A methionine lies among the many charged side chains on a helical face of the target, a DUF1090 domain-containing protein from Alteromonadales. This review follows a ranked series of nanobody variants against that protein. All structures and binding effects here are computed, and only experiments could confirm them.

Target sequence: MKVDYKLGLFILVCVSSNAFASASDCRDLKACERKFCEINYQLSIAKSNNNEFKVDGLTKALKYAKENCSIQGLRDDLLDKIDDKMADIEGYRQDLNEAESDNETDKIEKYQRKIKEKEEDISELEIELAELQ

Starting nanobody: EVQLVESGGGLVQPGGSLRLSCAASGFLLHIAWNSWVRQAPGKGLEWIGVIFSDGSTDYNPSLKSLVTISRDNSKNTLYLQMNSLRAEDTATYYCARHSMYGKPWDIGNITIWGQGTTVTVSS

The predicted pose of the binder on its target:
């Protein structure tokens, strides 16, 4: 009978890590308030570890976030990322049209894959955008 | 959740006009390509047309004179205007999200379908 102590220890560590992550209440907060909550959580960890450099960095990050974060700013950032992906797709469609005109089968498949990958990136960003309300 | 919901179907007399609506949720219509497709009773699927990300459209040549596709980005809603309707236009009409890596007329590249709305053209 095999009793793998490493597997048991790994399982316990993963469960403990997940339990500590789930103890954070930040998930129920919206956009900027979630960001502030997450920075404060990391700040509390840095303080408990006596990591003065990380405490200083996180304190500055929280101040910057409180002065500059807005729901509209976060939405604009996501829309900019989506626009970048759309520009990539437009370029790949031009490349695809050229490959089709030249009957270059390997290039046709390549650009179809690149467009599909960018569509998946956009879908993930759309989910993030919907979460912002 | 990602959804497309058609509305506006019903009974219409020959020669009449009808506007179908398609409300999208969970994604932005102006990002994707979106199509209208129909299926007459006992027939296969027939692509009607597509609206692209930039708002331009392309249509099935056999239907081009009868239909207009438009989009209202502020309402995240797609429209199909149909004019001069005939009995052969009786069908279930679907809106759809279309992949951008294939041909716009290839319904095999549709990734999301609505449930459909039925249009009956009869006296």
């Amino acid at each position: 009978m095999k009793v793998d102590y490493k597997l048991g220890l790994f399982i316990l560590v993963c469960v403990s890590s997940n339990a500590f992550a789930s103890a954070s209440d930040c998930r129920d907060l919206k956009a900027c308030e979630r960001k502030f909550c997450e920075i404060n959580y990391q700040l509390s960890i840095a303080k408990s570890n006596n990591n003065e450099f990380k405490v200083d960095g996180l304190t500055k990050a929280l101040k910057y976030a409180k002065e500059n974060c807005s729901i509209q700013g976060l939405r604009d950032d996501l829309l900019d990322k989506i626009d970048d992906k759309m520009a990539d797709i437009e370029g790949y469609r031009q490349d695809l049209n050229e490959a089709e005109s030249d009957n270059e089968t390997d290039k046709i498949e390549k650009y179809q894959r690149k467009i599909k990958e960018k569509e998946e990136d956009i879908s993930e960003l759309e989910i993030e955008l919907a979460e912002l309300q | 959740e990602v959804q497309l919901v058609e509305s506006g179907g019903g009974l219409v007399q020959p020669g009449g006009s009808l506007r179908l609506s398609c409300a999208a949720s969970g994604f932005l219509l102006h990002i994707a390509w979106n199509s209208w497709v129909r299926q007459a009773p006992g027939k296969g699927l027939e692509w009607i047309g597509v609206i692209f990300s930039d708002g331009s459209t392309d249509y099935n040549p056999s239907l081009k004179s009868l239909v207009t596709i438009s989009r209202d980005n502020s309402k995240n809603t797609l429209y199909l205007q149909m004019n001069s309707l005939r009995a052969e236009d009786t069908a279930t009409y679907y809106c759809a999200r279309h992949s951008m890596y294939g041909k716009p007329w290839d319904i095999g590249n549709i990734t999301i379908w609505g449930q459909g709305t039925t249009v009956t053209v009869s006296s």

Numbering is sequential along each chain and follows no antibody scheme. Each step mutates the baseline, the best design so far.

Step 1 makes I31S in CDR1 of the starting design, which has no reliable pose from which to read contacts. The variant is inferior by the score and is dropped. Its placement is also uncertain, so no contact explains the result.

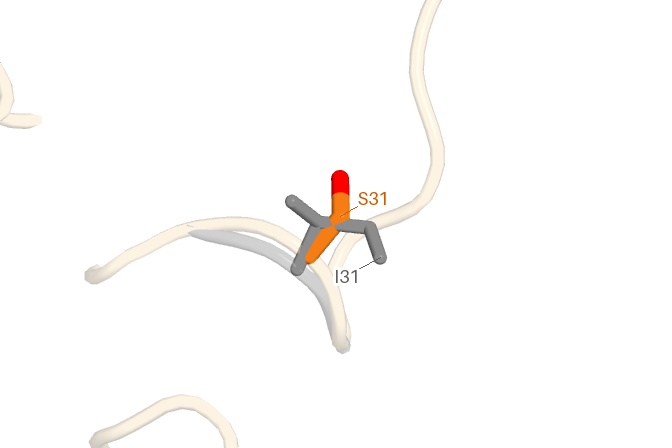
I31S, with the old binder laid onto the new pose, has no target residue near enough to draw; close-ups show old side chains gray, new ones orange and target residues blue. Only one of the repeated predictions is pictured each time, with dashes for its possible hydrogen bonds; the text counts only contacts that most of the models share.

Step 2 combines R97N and Y101H in CDR3, again with no contacts to start from. The pair is expected to reduce affinity and is set aside. No dependable pose emerges, and the two effects cannot be separated.

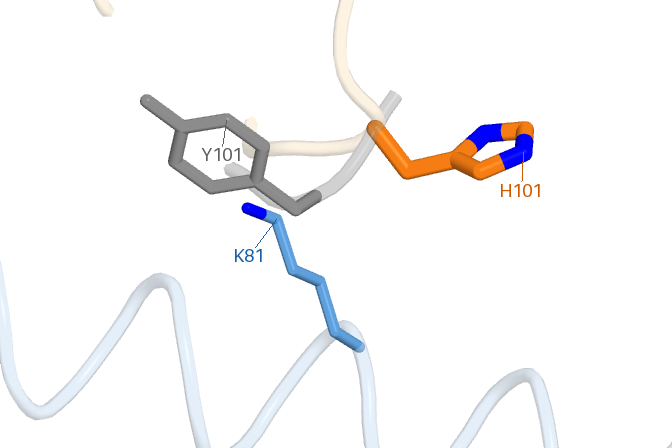
Y101H near target Lys81, with the old binder laid onto the new pose.

Step 3 changes the same unplaced tyrosine alone, as Y101T. The modelled interface improves, and the mutation is kept. The nanobody now has a defined pose, with Thr101 resting against target Gln112 and Ile115 and hydrogen bonding to Gln112 through its backbone. A compact side chain probably fits where an aromatic ring does not.

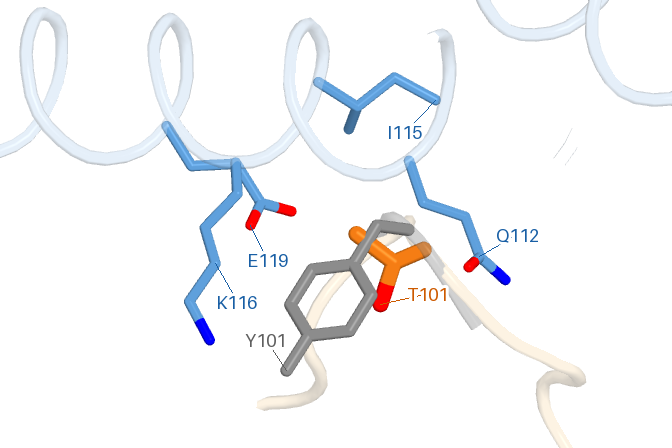
Y101T with target Gln112, Ile115, Lys116 and Glu119.

Step 4 pairs H30R with I31S in CDR1. His30 has no steady partner, while Ile31 lies against target Ile82, Met86 and Ile122. The result is far superior by the score, and both mutations join the baseline. Arg30 forms a salt bridge with target Asp83, Ser31 keeps only the Met86 contact, and binder Arg97 loses its salt bridge to target Glu126. The new charge pair plausibly drives the gain, though H30R is never tested alone.

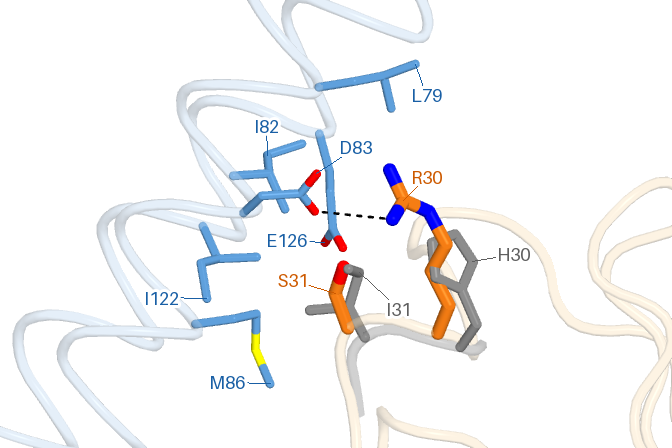
H30R and I31S with target Ile82, Asp83, Met86, Ile122 and Glu126.

Step 5, T101Q, lengthens the residue lying against target Gln112 and Ile115. The modelled interface deteriorates, so threonine stays. Gln101 keeps both neighbours and hydrogen bonds to the Gln112 backbone. Elsewhere in the binder, Ser31 trades target Met86 for a hydrogen bond to Glu126, while Gly102 and Lys103 lose their links to target Arg93 and Glu100. The longer side chain may displace the loop.

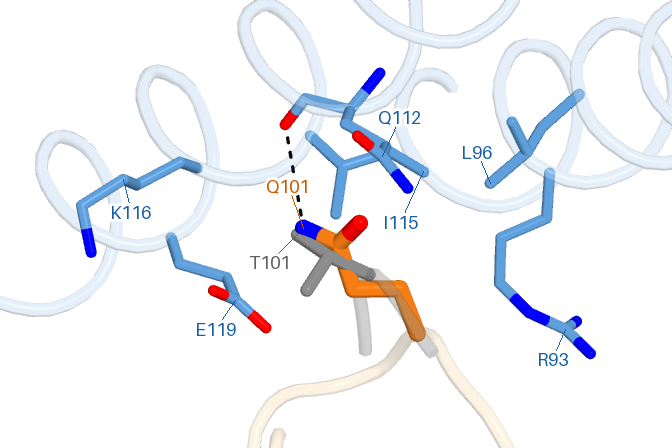
T101Q with target Arg93, Leu96, Gln112 and Ile115.

Step 6 is M100Y in CDR3. Met100 nestles against target Met86, Ile89 and Glu119, and its backbone hydrogen bonds to Arg93 and Glu119. The mutation is expected to reduce affinity sharply and is discarded. No reliable pose remains, suggesting that a rigid ring cannot follow the flexible methionine into the space between the helices.

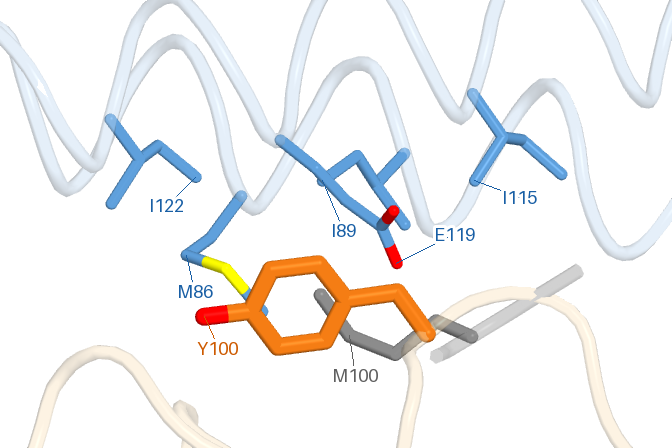
M100Y with target Met86, Ile89, Ile115, Glu119 and Ile122.

Step 7 brings F27S and L28E to CDR1. Phe27 only grazes target Glu126, whereas Leu28 makes a backbone hydrogen bond to it and leans on target Leu129. This variant is far inferior by the score, and the baseline stands. The pose becomes uncertain. Glutamate may be repelled by Glu126 while forfeiting the leucine's packing, but the loss of phenylalanine could also unsettle the loop.

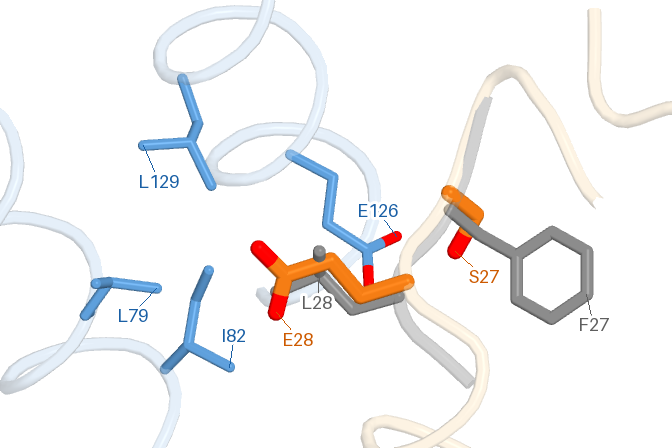
F27S and L28E laid onto the earlier pose, with target Leu79, Ile82, Glu126 and Leu129.

Step 8 makes H98N and T101A in CDR3. His98 has no lasting target contact, and Thr101 sits against target Gln112 and Ile115. The pair is expected to enhance affinity, and both mutations are carried forward. Asn98 brushes target Glu119. Ala101 loses the backbone hydrogen bond but packs against target Lys116 as well as Gln112 and Ile115. A methyl group may let the loop settle closer, although the credit cannot be divided between the mutations.

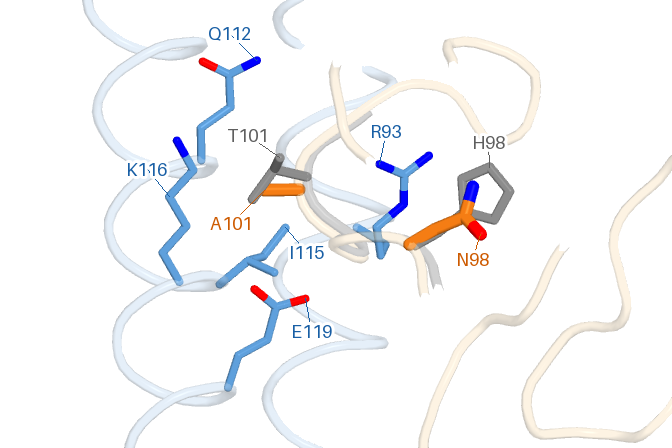
H98N and T101A with target Gln112, Ile115, Lys116 and Glu119.

Step 9, G102I, replaces a glycine whose backbone hydrogen bonds to target Arg93. The score is essentially level, and glycine is retained. Ile102 gives up that bond and only skims target Gln112, so the bond appears dispensable and the added bulk finds little to do.

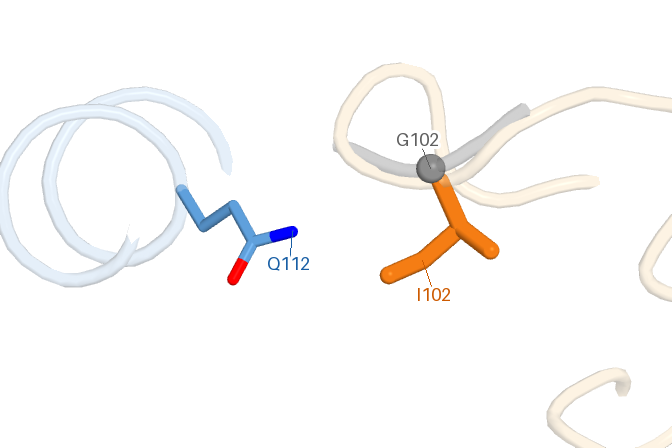
G102I beside target Gln112.

Step 10 moves to CDR2 with S53D, where the serine lightly touches target Met86. The modelled interface deteriorates severely, and the mutation is dropped. The nanobody can no longer be placed with confidence. A carboxylate may be poorly tolerated beside a nonpolar methionine on an acid-rich helix.

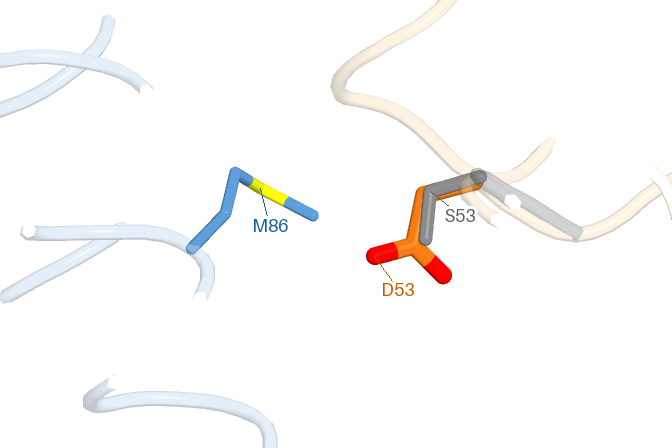
S53D laid onto the earlier pose, beside target Met86.

Step 11 applies K103I to the CDR3 lysine that pairs with target Glu100. Predicted affinity is about unchanged, and the baseline holds. The pose is different, however, with Ile103 against target Gln42 and Leu58. The tie therefore says little about how isoleucine would suit the original site.

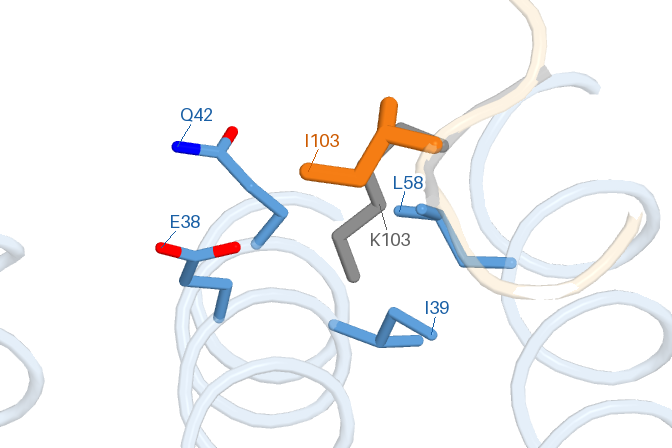
K103I with target Glu38, Ile39, Gln42 and Leu58, the old binder laid onto the new pose.

Step 12 combines S31V and K103S, altering residues that meet target Met86 and Glu100, respectively. The variant is comparable by the score and is not adopted. Val31 reaches target Ile82 as well as Met86, while Ser103 has no steady partner. Either the extra packing offsets the lost salt bridge, or neither matters much.

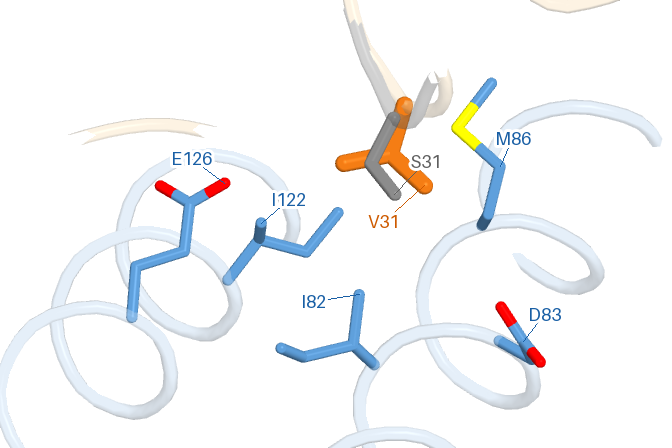
S31V with target Ile82, Asp83, Met86 and Ile122.

Step 13 makes M100K and K103H, replacing the methionine seated on target Met86 and Ile89 and the lysine paired with target Glu100. The result is far inferior by the score and is discarded. It has no dependable pose. Since other replacements of Lys103 are tolerated, the likelier cause is a charge in the methionine's largely nonpolar seat, though this step does not isolate it.

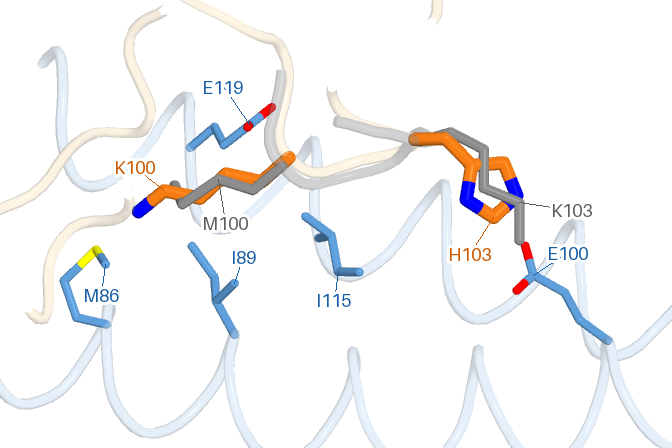
M100K and K103H laid onto the earlier pose, with target Met86, Ile89, Glu100 and Glu119.

Step 14, S53R, puts a positive charge in place of the serine at the edge of target Met86. It is expected to reduce affinity greatly, so serine remains. Arg53 nevertheless packs against Met86 and forms a salt bridge with target Glu90, and binder Ser31 gains a hydrogen bond to target Glu126. These contacts do not explain the loss; the cost of stripping water from a charged group is one possibility.

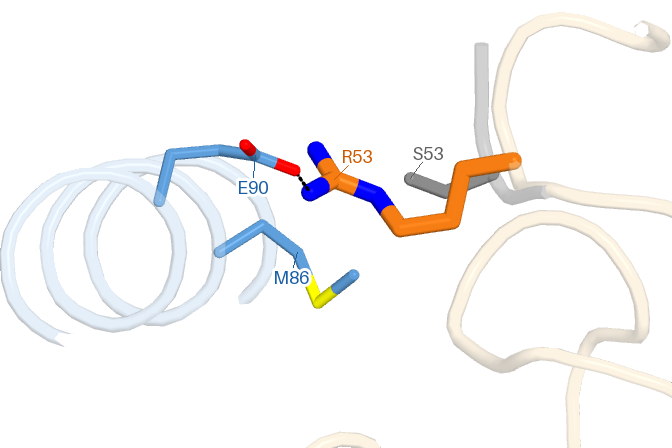
S53R with target Met86 and Glu90.

Step 15 joins S53F to S99R. Ser53 has only its faint contact with target Met86, and Ser99 in CDR3 hydrogen bonds to target Glu119. The modelled interface holds about even, and neither mutation is kept. Phe53 spreads over target Met86, Ile89 and Glu90, while Arg99 scarcely reaches Glu119. Binder Ser31 gains a hydrogen bond to target Glu126, but binder Met100 and Ala101 lose contact with target Met86 and Lys116, respectively. Gains and losses may cancel.

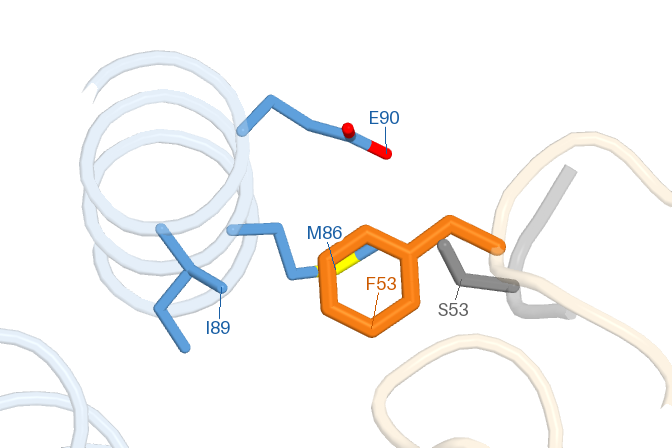
S53F with target Met86, Ile89 and Glu90.

Step 16 tries S53N, again at the fringe of target Met86, with T111D at a CDR3 position that has no steady target contact. Expected affinity hardly moves, leaving the baseline in place. Asn53 rests on Met86, and Asp111 finds no partner. The contrast with S53D suggests that charge matters more than size at position 53, although both neutral replacements come with a second mutation.

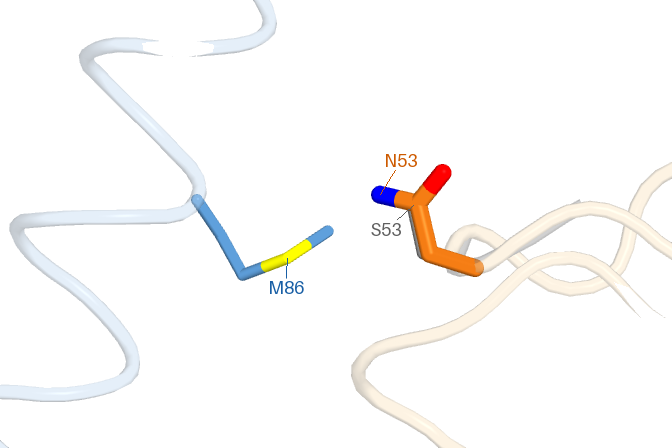
S53N beside target Met86.

The best design overall is the baseline from step 8, which carries H30R, I31S, H98N and Y101A relative to the start. It is far superior to the start by the score, and its predicted interface is moderately confident.

Final nanobody: EVQLVESGGGLVQPGGSLRLSCAASGFLLRSAWNSWVRQAPGKGLEWIGVIFSDGSTDYNPSLKSLVTISRDNSKNTLYLQMNSLRAEDTATYYCARNSMAGKPWDIGNITIWGQGTTVTVSS

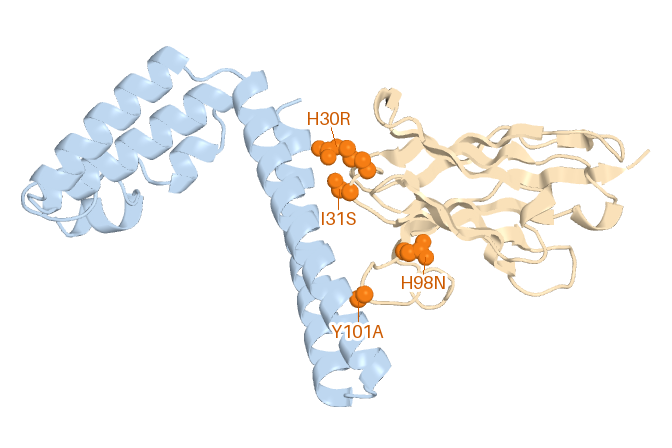
The whole final complex, with the target pale blue, the binder pale orange and the side chains that differ from the start as orange spheres.

Against this target, the predictions favor a binder that lays CDR3 and CDR1 across the helices around Met86. In CDR3, they favor a flexible, nonpolar methionine at position 100, packed against target Met86, Ile89 and Glu119, with its backbone bonded to Arg93 and Glu119. Position 101 does best with a small side chain facing target Gln112, Ile115 and Lys116, and alanine there alongside Asn98 ranks highest. In CDR1, the favored arrangement has Arg30 opposite target Asp83 and retains Phe27 and Leu28, the leucine lying on target Leu129.

Binder Trp33 on target Arg93 and binder Ser99 bonded to target Glu119 add supporting contacts. Binder positions 31, 102 and 103 appear more permissive, although isoleucine at 103 comes with a different pose. The predictions argue against tyrosine or lysine at 100, long or aromatic side chains at 101, polar replacements at 27 and 28 together, and either charge at 53, even where it offers a new salt bridge.